Substitutions in a minibinder against ribosomal protein eL22z

The site on eL22z, a eukaryotic large ribosomal subunit protein, posed a mixed chemical problem: a binder had to cover aromatic and aliphatic side chains while accommodating charged groups beside them.

Target sequence: MSRGGAAVAKGKKKGVSFTIDCSKPVDDKIMEIASLEKFLQERIKVGGKAGALGDSVTITREKSKITVTADGQFSKRYLKYLTKKYLKKHNVRDWLRVIAANKDRNLYELRYFNIAENEGEEED

Starting binder, 73 residues: SREEVVRELHRRLKEMIRRGAPSREVSRLYRRVDRELEEVSEREEPIPARLRLLRIIIERLIRYLERREAAAQ

Folding the sequences together gives this model.
């Protein structure tokens, strides 16, 4: 499907989708997925205005994952930024990291602080 | 208050990590966190998420330190 495959990538639906996998902290009862969903609904800016998502941004959740689908300007790094803000607001940023998943370019995972890797890591 | 206790335990953990405290010292902090969790449970209060998190991080830290200390011997 070279033309179709390229068209799927180029003619992708009018937006992009990024997912945050919160399974680990949710299963451990560190966070509730609805809390993050609400935070994103309130903080994502569309046209410079926070909380006015309309049809431009759709936030969905499945189990312990949240997917943000946007048809306008919305980057994966913007999602990481907002997620870090959430973790800081809830005073857990020191212990939870937002990590890009190797297997999926559109996926972040929330992982616990890795002590062995901390020695060379820069803080955000 | 409970919030103040949790904040102090969090600060203690960060300091222990920064200065490289040995596993036996971190284990004493673990026991303090466990006592706090037991008190919350006995009073039938909601368990603070941050307190659960501290317990998880401390357990991971202890396992890491014990492996490193064993390897150093």
């Amino acid at each position: 499907m070279s033309r179709g495959g390229a068209a799927v990538a180029k003619g992708k639906k009018k937006g992009v989708s990024f997912t945050i996998d919160c399974s680990k902290p949710v299963d451990d009862k560190i966070m509730e997925i609805a809390s993050l969903e609400k935070f994103l609904q309130e903080r994502i800016k569309v046209g410079g205005k926070a909380g006015a998502l309309g049809d431009s941004v759709t936030i969905t959740r499945e189990k312990s994952k949240i997917t943000v689908t946007a048809d306008g300007q919305f980057s994966k790094r913007y999602l990481k930024y907002l997620t870090k803000k959430y973790l800081k607001k809830h005073n857990v940023r020191d212990w939870l990291r937002v990590i890009a998943a190797n297997k999926d370019r559109n996926l972040y995972e929330l992982r616990y602080f890795n002590i062995a890797e901390n020695e060379g890591e820069e803080e955000d | 208050s409970r919030e103040e206790v949790v904040r102090e335990l969090h600060r203690r953990l960060k300091e222990m990590i920064r200065r490289g405290a040995p596993s036996r010292e971190v284990s004493r902090l673990y026991r303090r966190v466990d006592r706090e969790l037991e008190e919350v449970s006995e009073r039938e209060e909601p368990i603070p998420a941050r307190l659960r998190l501290l317990r998880i991080i401390i357990e991971r830290l202890i396992r890491y330190l014990e492996r490193r200390e064993a390897a150093a011997q």

All structures and outcomes here came from computation, and no affinity was measured. Initially, the binder's first helix faced target Asp94 and Trp95, while its third ran from target Ile30 past Tyr112 to Ile115 and Ala116. Each round made substitutions in the best binder so far, called the parent.

Round 1 combined L13M, R50H, R60Y and L61R. The original residues touched target Trp95, Asn91, Tyr112 and Ile115, respectively. With these substitutions, predicted association deteriorated sharply. His50 gained a hydrogen bond to the target's His90 backbone, but Tyr60 lay against Ile115 instead of Tyr112, Arg61 had no steady contact, and binder Tyr64 left Ile115 and Ala116. Poorer coverage of this nonpolar patch may have contributed, although no substitution was isolated.

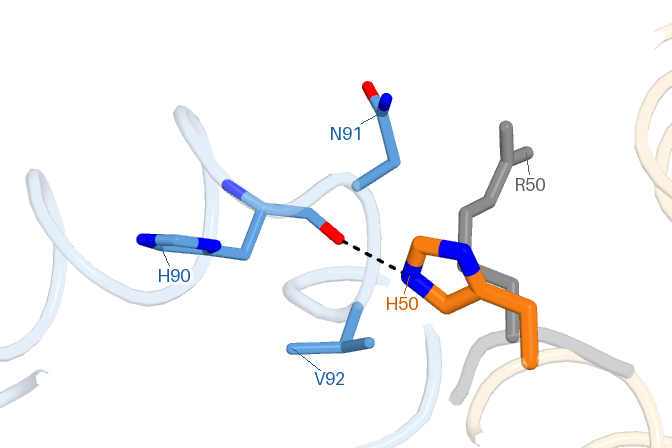
R50H beside target His90, Asn91 and Val92, with the old side chain gray, the new one orange and target residues blue. Here and below, any dashes link polar atoms that lie close in one sampled model; some don't hold up in repeat predictions, and the text doesn't count them.

Round 2 made V6I in the first helix, where valine had no steady target contact. In a word, the prediction was better, and the variant became the parent. Ile6 also stayed clear of the target, while binder Arg52 replaced Ile56 against target Ile30. The contacts did not explain the gain.

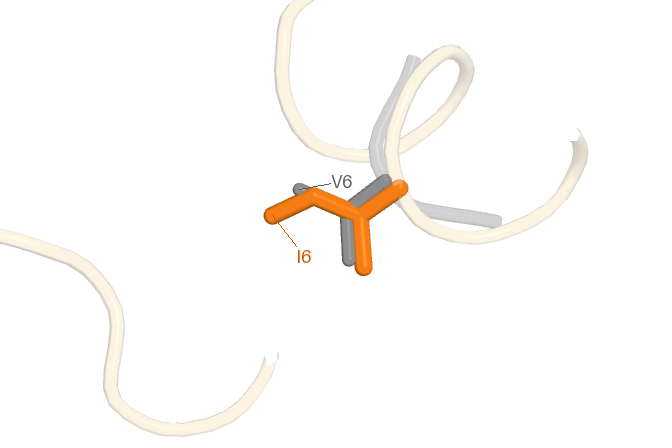
V6I, with no target residue close enough to draw.

Round 3 made K14Q. Lysine had rested against target Asp94 and Trp95, forming a salt bridge with the aspartate. The variant probably bound worse, according to the prediction. Gln14 still touched Trp95 and hydrogen-bonded to Asp94, suggesting that a neutral partner could not fully replace the charge pair.

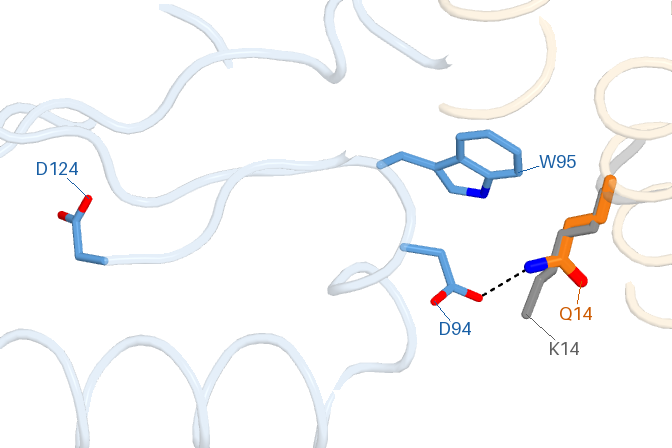
K14Q with target Asp94, Trp95 and Asp124.

Round 4 combined H10D, L13Y and R50Q. His10 had hydrogen-bonded to target Asp94 and Trp95, Leu13 touched Trp95, and Arg50 touched Asn91. In the modelled complex, the variant bound far less favorably than the parent. Its placement was too uncertain to assign contacts. Repulsion from target Asp94 and crowding at Trp95 were possible causes.

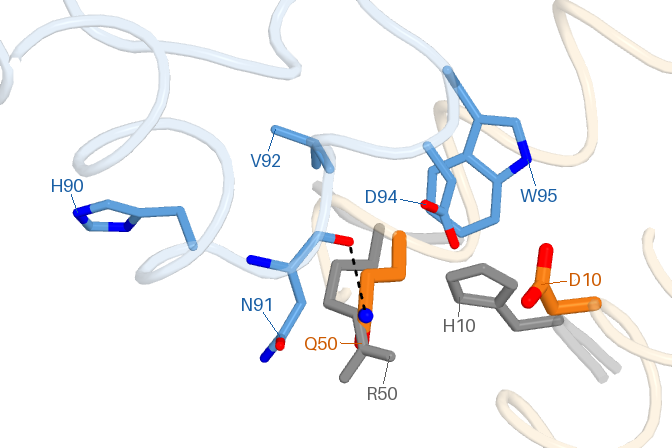
H10D and R50Q with target His90, Asn91, Val92, Asp94 and Trp95.

Round 5 combined V26A, E44G and A49G. Val26, in the second helix, and Glu44, in a loop, had no steady target contacts; Ala49, in the third helix, touched target Ile30. Predicted association improved, and all three were carried forward. Gly49 only grazed target Lys29 and Ile30, and binder Ile56 took Ile30 back from Arg52. The helix may have settled better, but no single substitution could be credited.

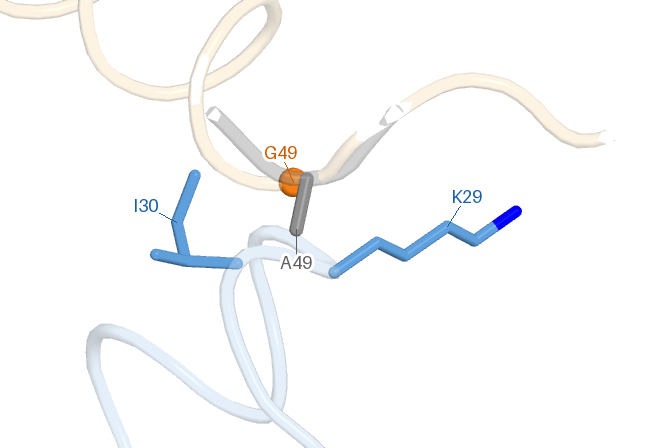
A49G with target Lys29 and Ile30.

Round 6 combined L54I, I56L and L61H. Leu54 had grazed target Trp95, Ile56 touched Asp28, Ile30 and Tyr112, and Leu61 touched Ile115. The predicted verdict was much worse. Ile54 made no steady contact, His61 stayed on Ile115, and Leu56 retained only Tyr112. Moving the side-chain branch at position 56 may have spoiled the fit, though the other substitutions could also have contributed.

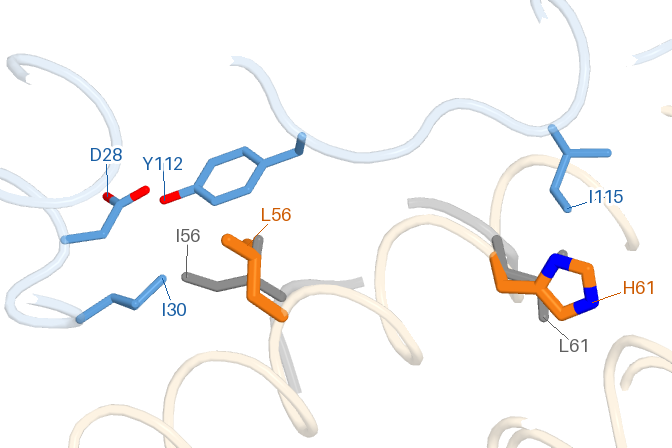
I56L and L61H with target Asp28, Ile30, Tyr112 and Ile115.

Round 7 made E59R at a third-helix position without steady target contact. The variant was predicted to bind about as well as the parent, which was retained. Arg59 found no partner either, probably explaining why reversing the charge mattered little.

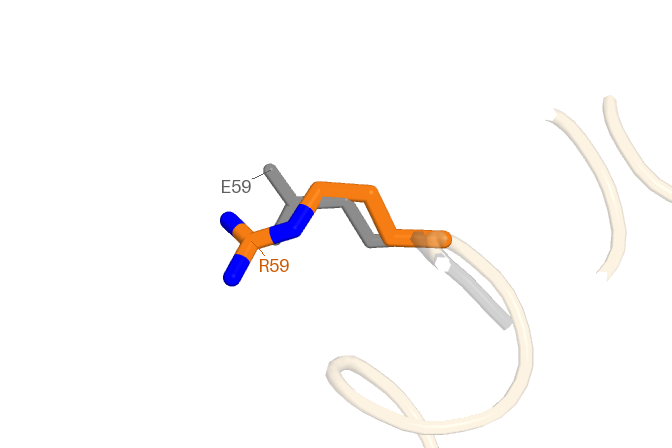
E59R, with no target residue within drawing range.

Round 8 combined K14E, I57V and Y64H. Lys14 had paired with target Asp94, Ile57 touched Trp95 and Tyr112, and Tyr64 covered Ile115 and Ala116. Modelled binding was far less favorable than the parent's, and no reliable arrangement emerged. Glu14 would have replaced a salt bridge with like charges, while both other substitutions reduced nonpolar surface.

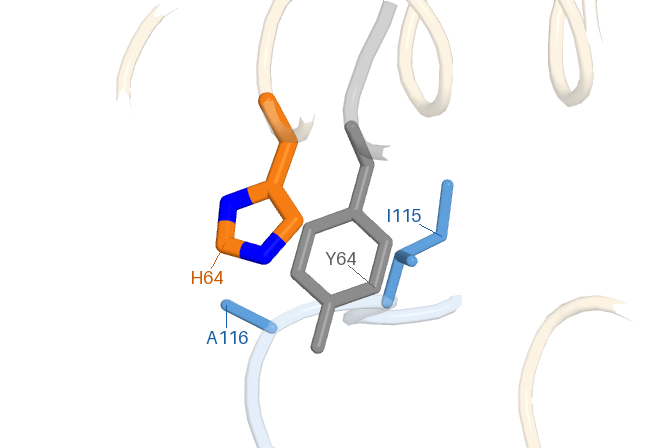
Y64H with target Ile115 and Ala116.

Round 9 made I57V alone, shortening the side chain that lay against target Trp95 and Tyr112. Predicted association deteriorated. Val57 kept Trp95 but lost Tyr112, suggesting that it was too short to span both rings. The decline was smaller than in round 8, implicating the other substitutions there as well.

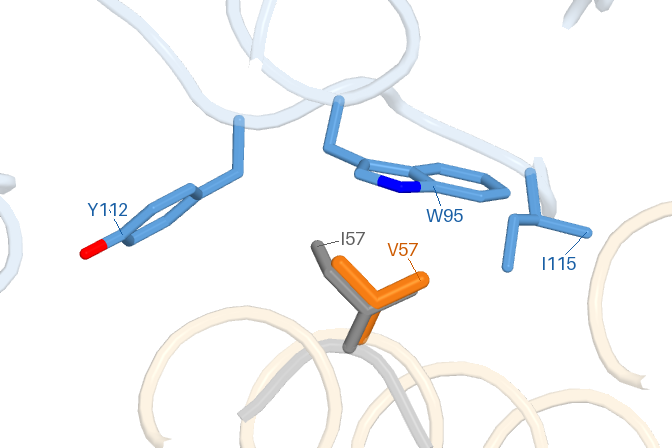
I57V with target Trp95, Tyr112 and Ile115.

Round 10 combined I17V, L53Y and L61M. Ile17 had touched target Trp95 and Asn118, Leu53 sat among Ile30, Val92, Trp95 and Tyr112, and Leu61 touched Ile115. The prediction came out much worse, and the binder could not be placed with confidence. Tyrosine may have been too large and polar for the pocket around position 53, but it was not tested alone.

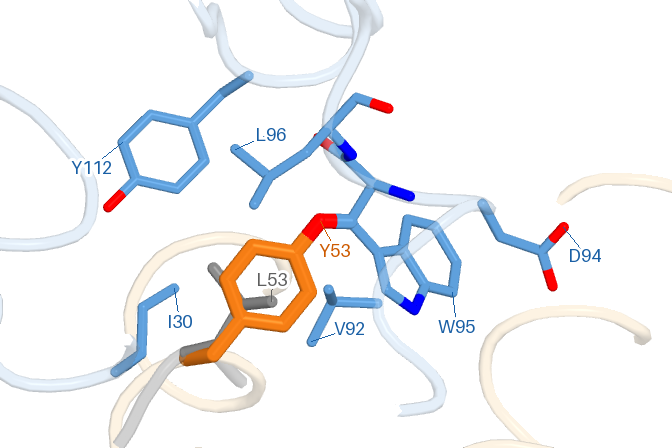
L53Y with target Ile30, Val92, Asp94, Trp95, Leu96 and Tyr112.

Round 11 combined L13M, I56L and Y64M. Leu13 had touched target Trp95, Ile56 touched Asp28, Ile30 and Tyr112, and Tyr64 covered Ile115 and Ala116. This variant was expected to bind far worse. Met13 kept Trp95, but Leu56 again lost Ile30, Met64 lost Ile115, and binder Ile57 lost Tyr112. Looser packing along the third helix was a likely cause.

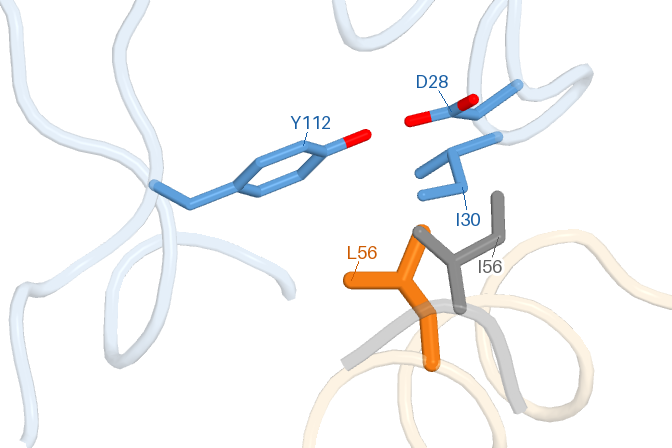
I56L with target Asp28, Ile30 and Tyr112.

Round 12 made G49W, where glycine had only brushed target Lys29 and Ile30. In the computed complex, the variant bound much less favorably than the parent. Trp49 reached target Ile30, Met31, His90 and Val92, but binder His10 lost its hydrogen bond and packing with Asp94. The bulky ring apparently gained local contacts by displacing the binder elsewhere.

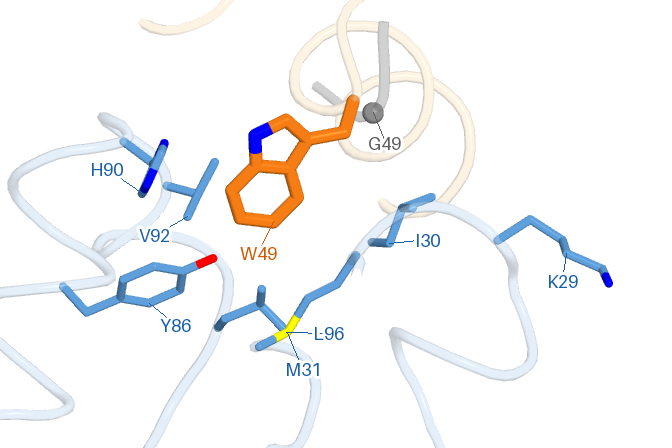
G49W with target Lys29, Ile30, Met31, Tyr86, His90, Val92 and Leu96.

Round 13 made L61W, replacing a leucine that rested on target Ile115. Predicted association held, and the parent was retained. Trp61 also touched only Ile115, suggesting that there was room for the ring but nothing further for it to engage.

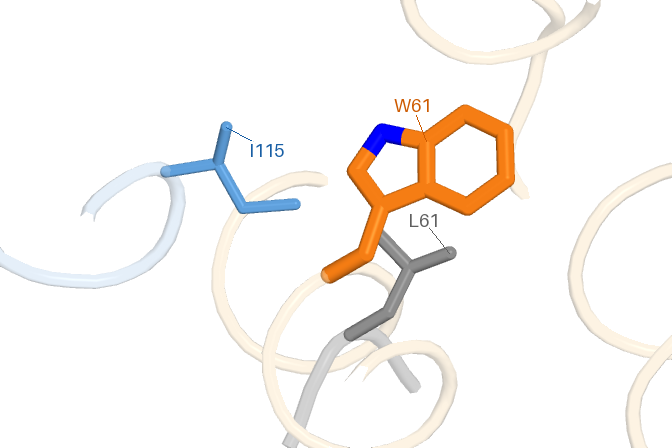
L61W with target Ile115.

Round 14 combined H10N, V40A, I57M and R60E. His10 had hydrogen-bonded to target Asp94 and Trp95, Val40 had no steady contact, Ile57 touched Trp95 and Tyr112, and Arg60 touched Tyr112. The predicted verdict was better, and all four entered the parent. Asn10 preserved the hydrogen bonds, Ala40 stayed clear of the target, and Glu60 merely skimmed Ile115. Met57 kept both rings and added Phe113 and Ile115, while binder Arg52 no longer held its charge close to target Lys29. Methionine's flexible reach and reduced repulsion were plausible contributors, but neither was isolated.

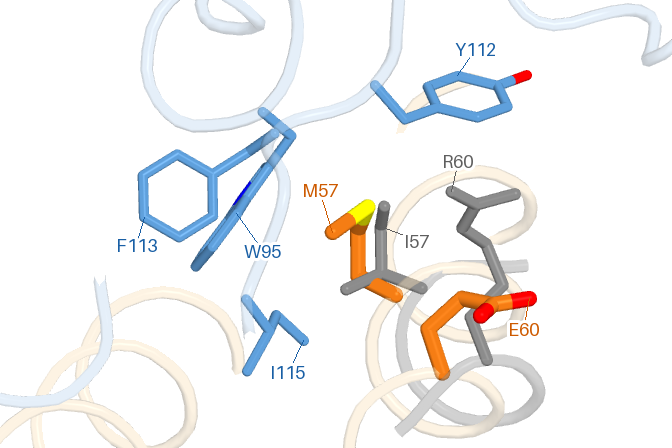
I57M and R60E with target Trp95, Tyr112, Phe113 and Ile115.

Round 15 combined G49M, M57W and Y64W. Gly49 had grazed target Lys29 and Ile30, Met57 touched Trp95, Tyr112, Phe113 and Ile115, and Tyr64 covered Ile115 and Ala116 while hydrogen-bonding to Glu119. By prediction, the variant bound far worse. Met49 made broader contacts and Trp57 added a hydrogen bond to the target's Phe113 backbone, but Trp64 lost Glu119 and binder Ile56 lost Tyr112. As in round 12, added bulk may have disturbed the fit.

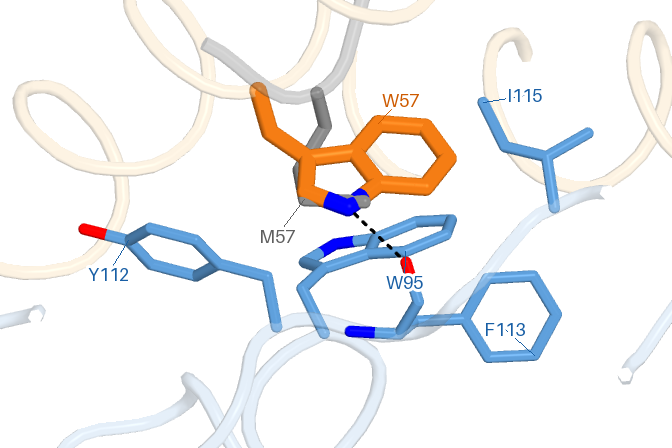
M57W with target Trp95, Tyr112, Phe113 and Ile115.

Round 16 combined R50E, R52F and L54A. Arg50 had hydrogen-bonded to the target's Asn91 backbone, Arg52 touched Lys29, and Leu54 grazed Trp95. Modelled binding was far less favorable than the parent's. Glu50 touched target His90, Asn91 and Val92 without that bond, Phe52 lay on Ile30, and Ala54 made no steady contact. Binder Asn10 also lost its bond to Asp94, and Met57 lost Tyr112. These losses together probably outweighed the new packing.

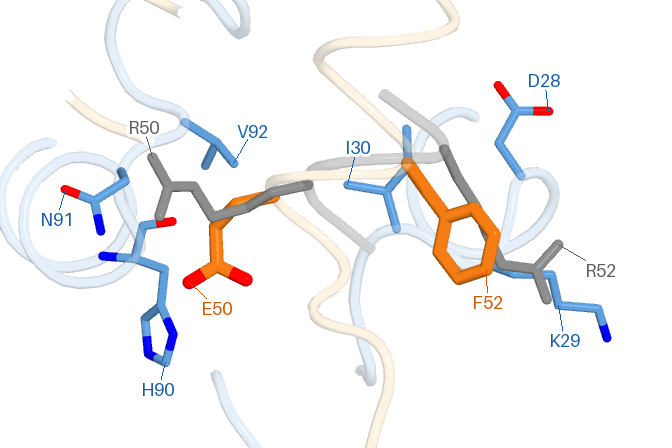
R50E and R52F with target Asp28, Lys29, Ile30, His90, Asn91 and Val92.

The best design came from round 14 and carried V6I, H10N, V26A, V40A, E44G, A49G, I57M and R60E. It was predicted to bind far better than the starting binder, with a confidently modelled interface.

Final sequence: SREEVIRELNRRLKEMIRRGAPSREASRLYRRVDRELEEASERGEPIPGRLRLLRIMIEELIRYLERREAAAQ

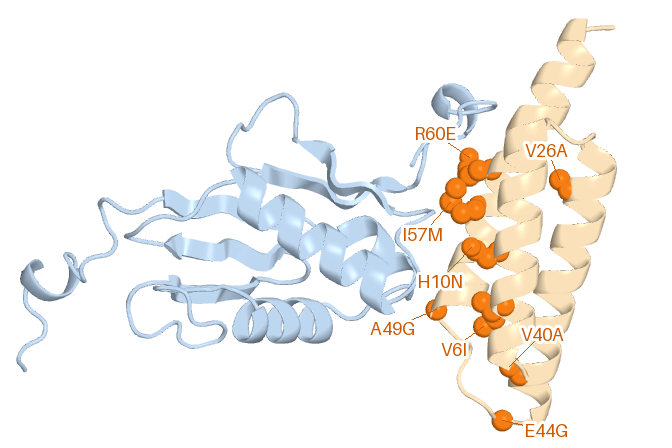
The final complex, with the target pale blue, the binder pale orange and side chains that differ from the start as orange spheres.

Overall, the predictions favored nonpolar coverage of target Trp95, Tyr112, Ile30 and Ile115, supplied by binder Leu13, Ile17, Leu53, Ile56, Met57 and Leu61. Position 57 appeared to need enough length to span Trp95 and Tyr112, and position 61 tolerated tryptophan. Around this core, the favored design placed a positive Lys14 against target Asp94, a neutral hydrogen-bonding Asn10 against Asp94 and Trp95, and the Arg50 donor against the Asn91 backbone. Binder Tyr64 covered target Ile115 and Ala116 and hydrogen-bonded to Glu119, which also paired with binder Arg68.

Single substitutions argued against removing the charge at binder position 14, shortening position 57 or placing a bulky ring at position 49. Combined substitutions cautioned, less directly, against acidic residues facing target Asp94, tyrosine at 53, leucine at 56 and replacement of Tyr64. The predictions did not favor new contacts that came at the expense of the existing fit.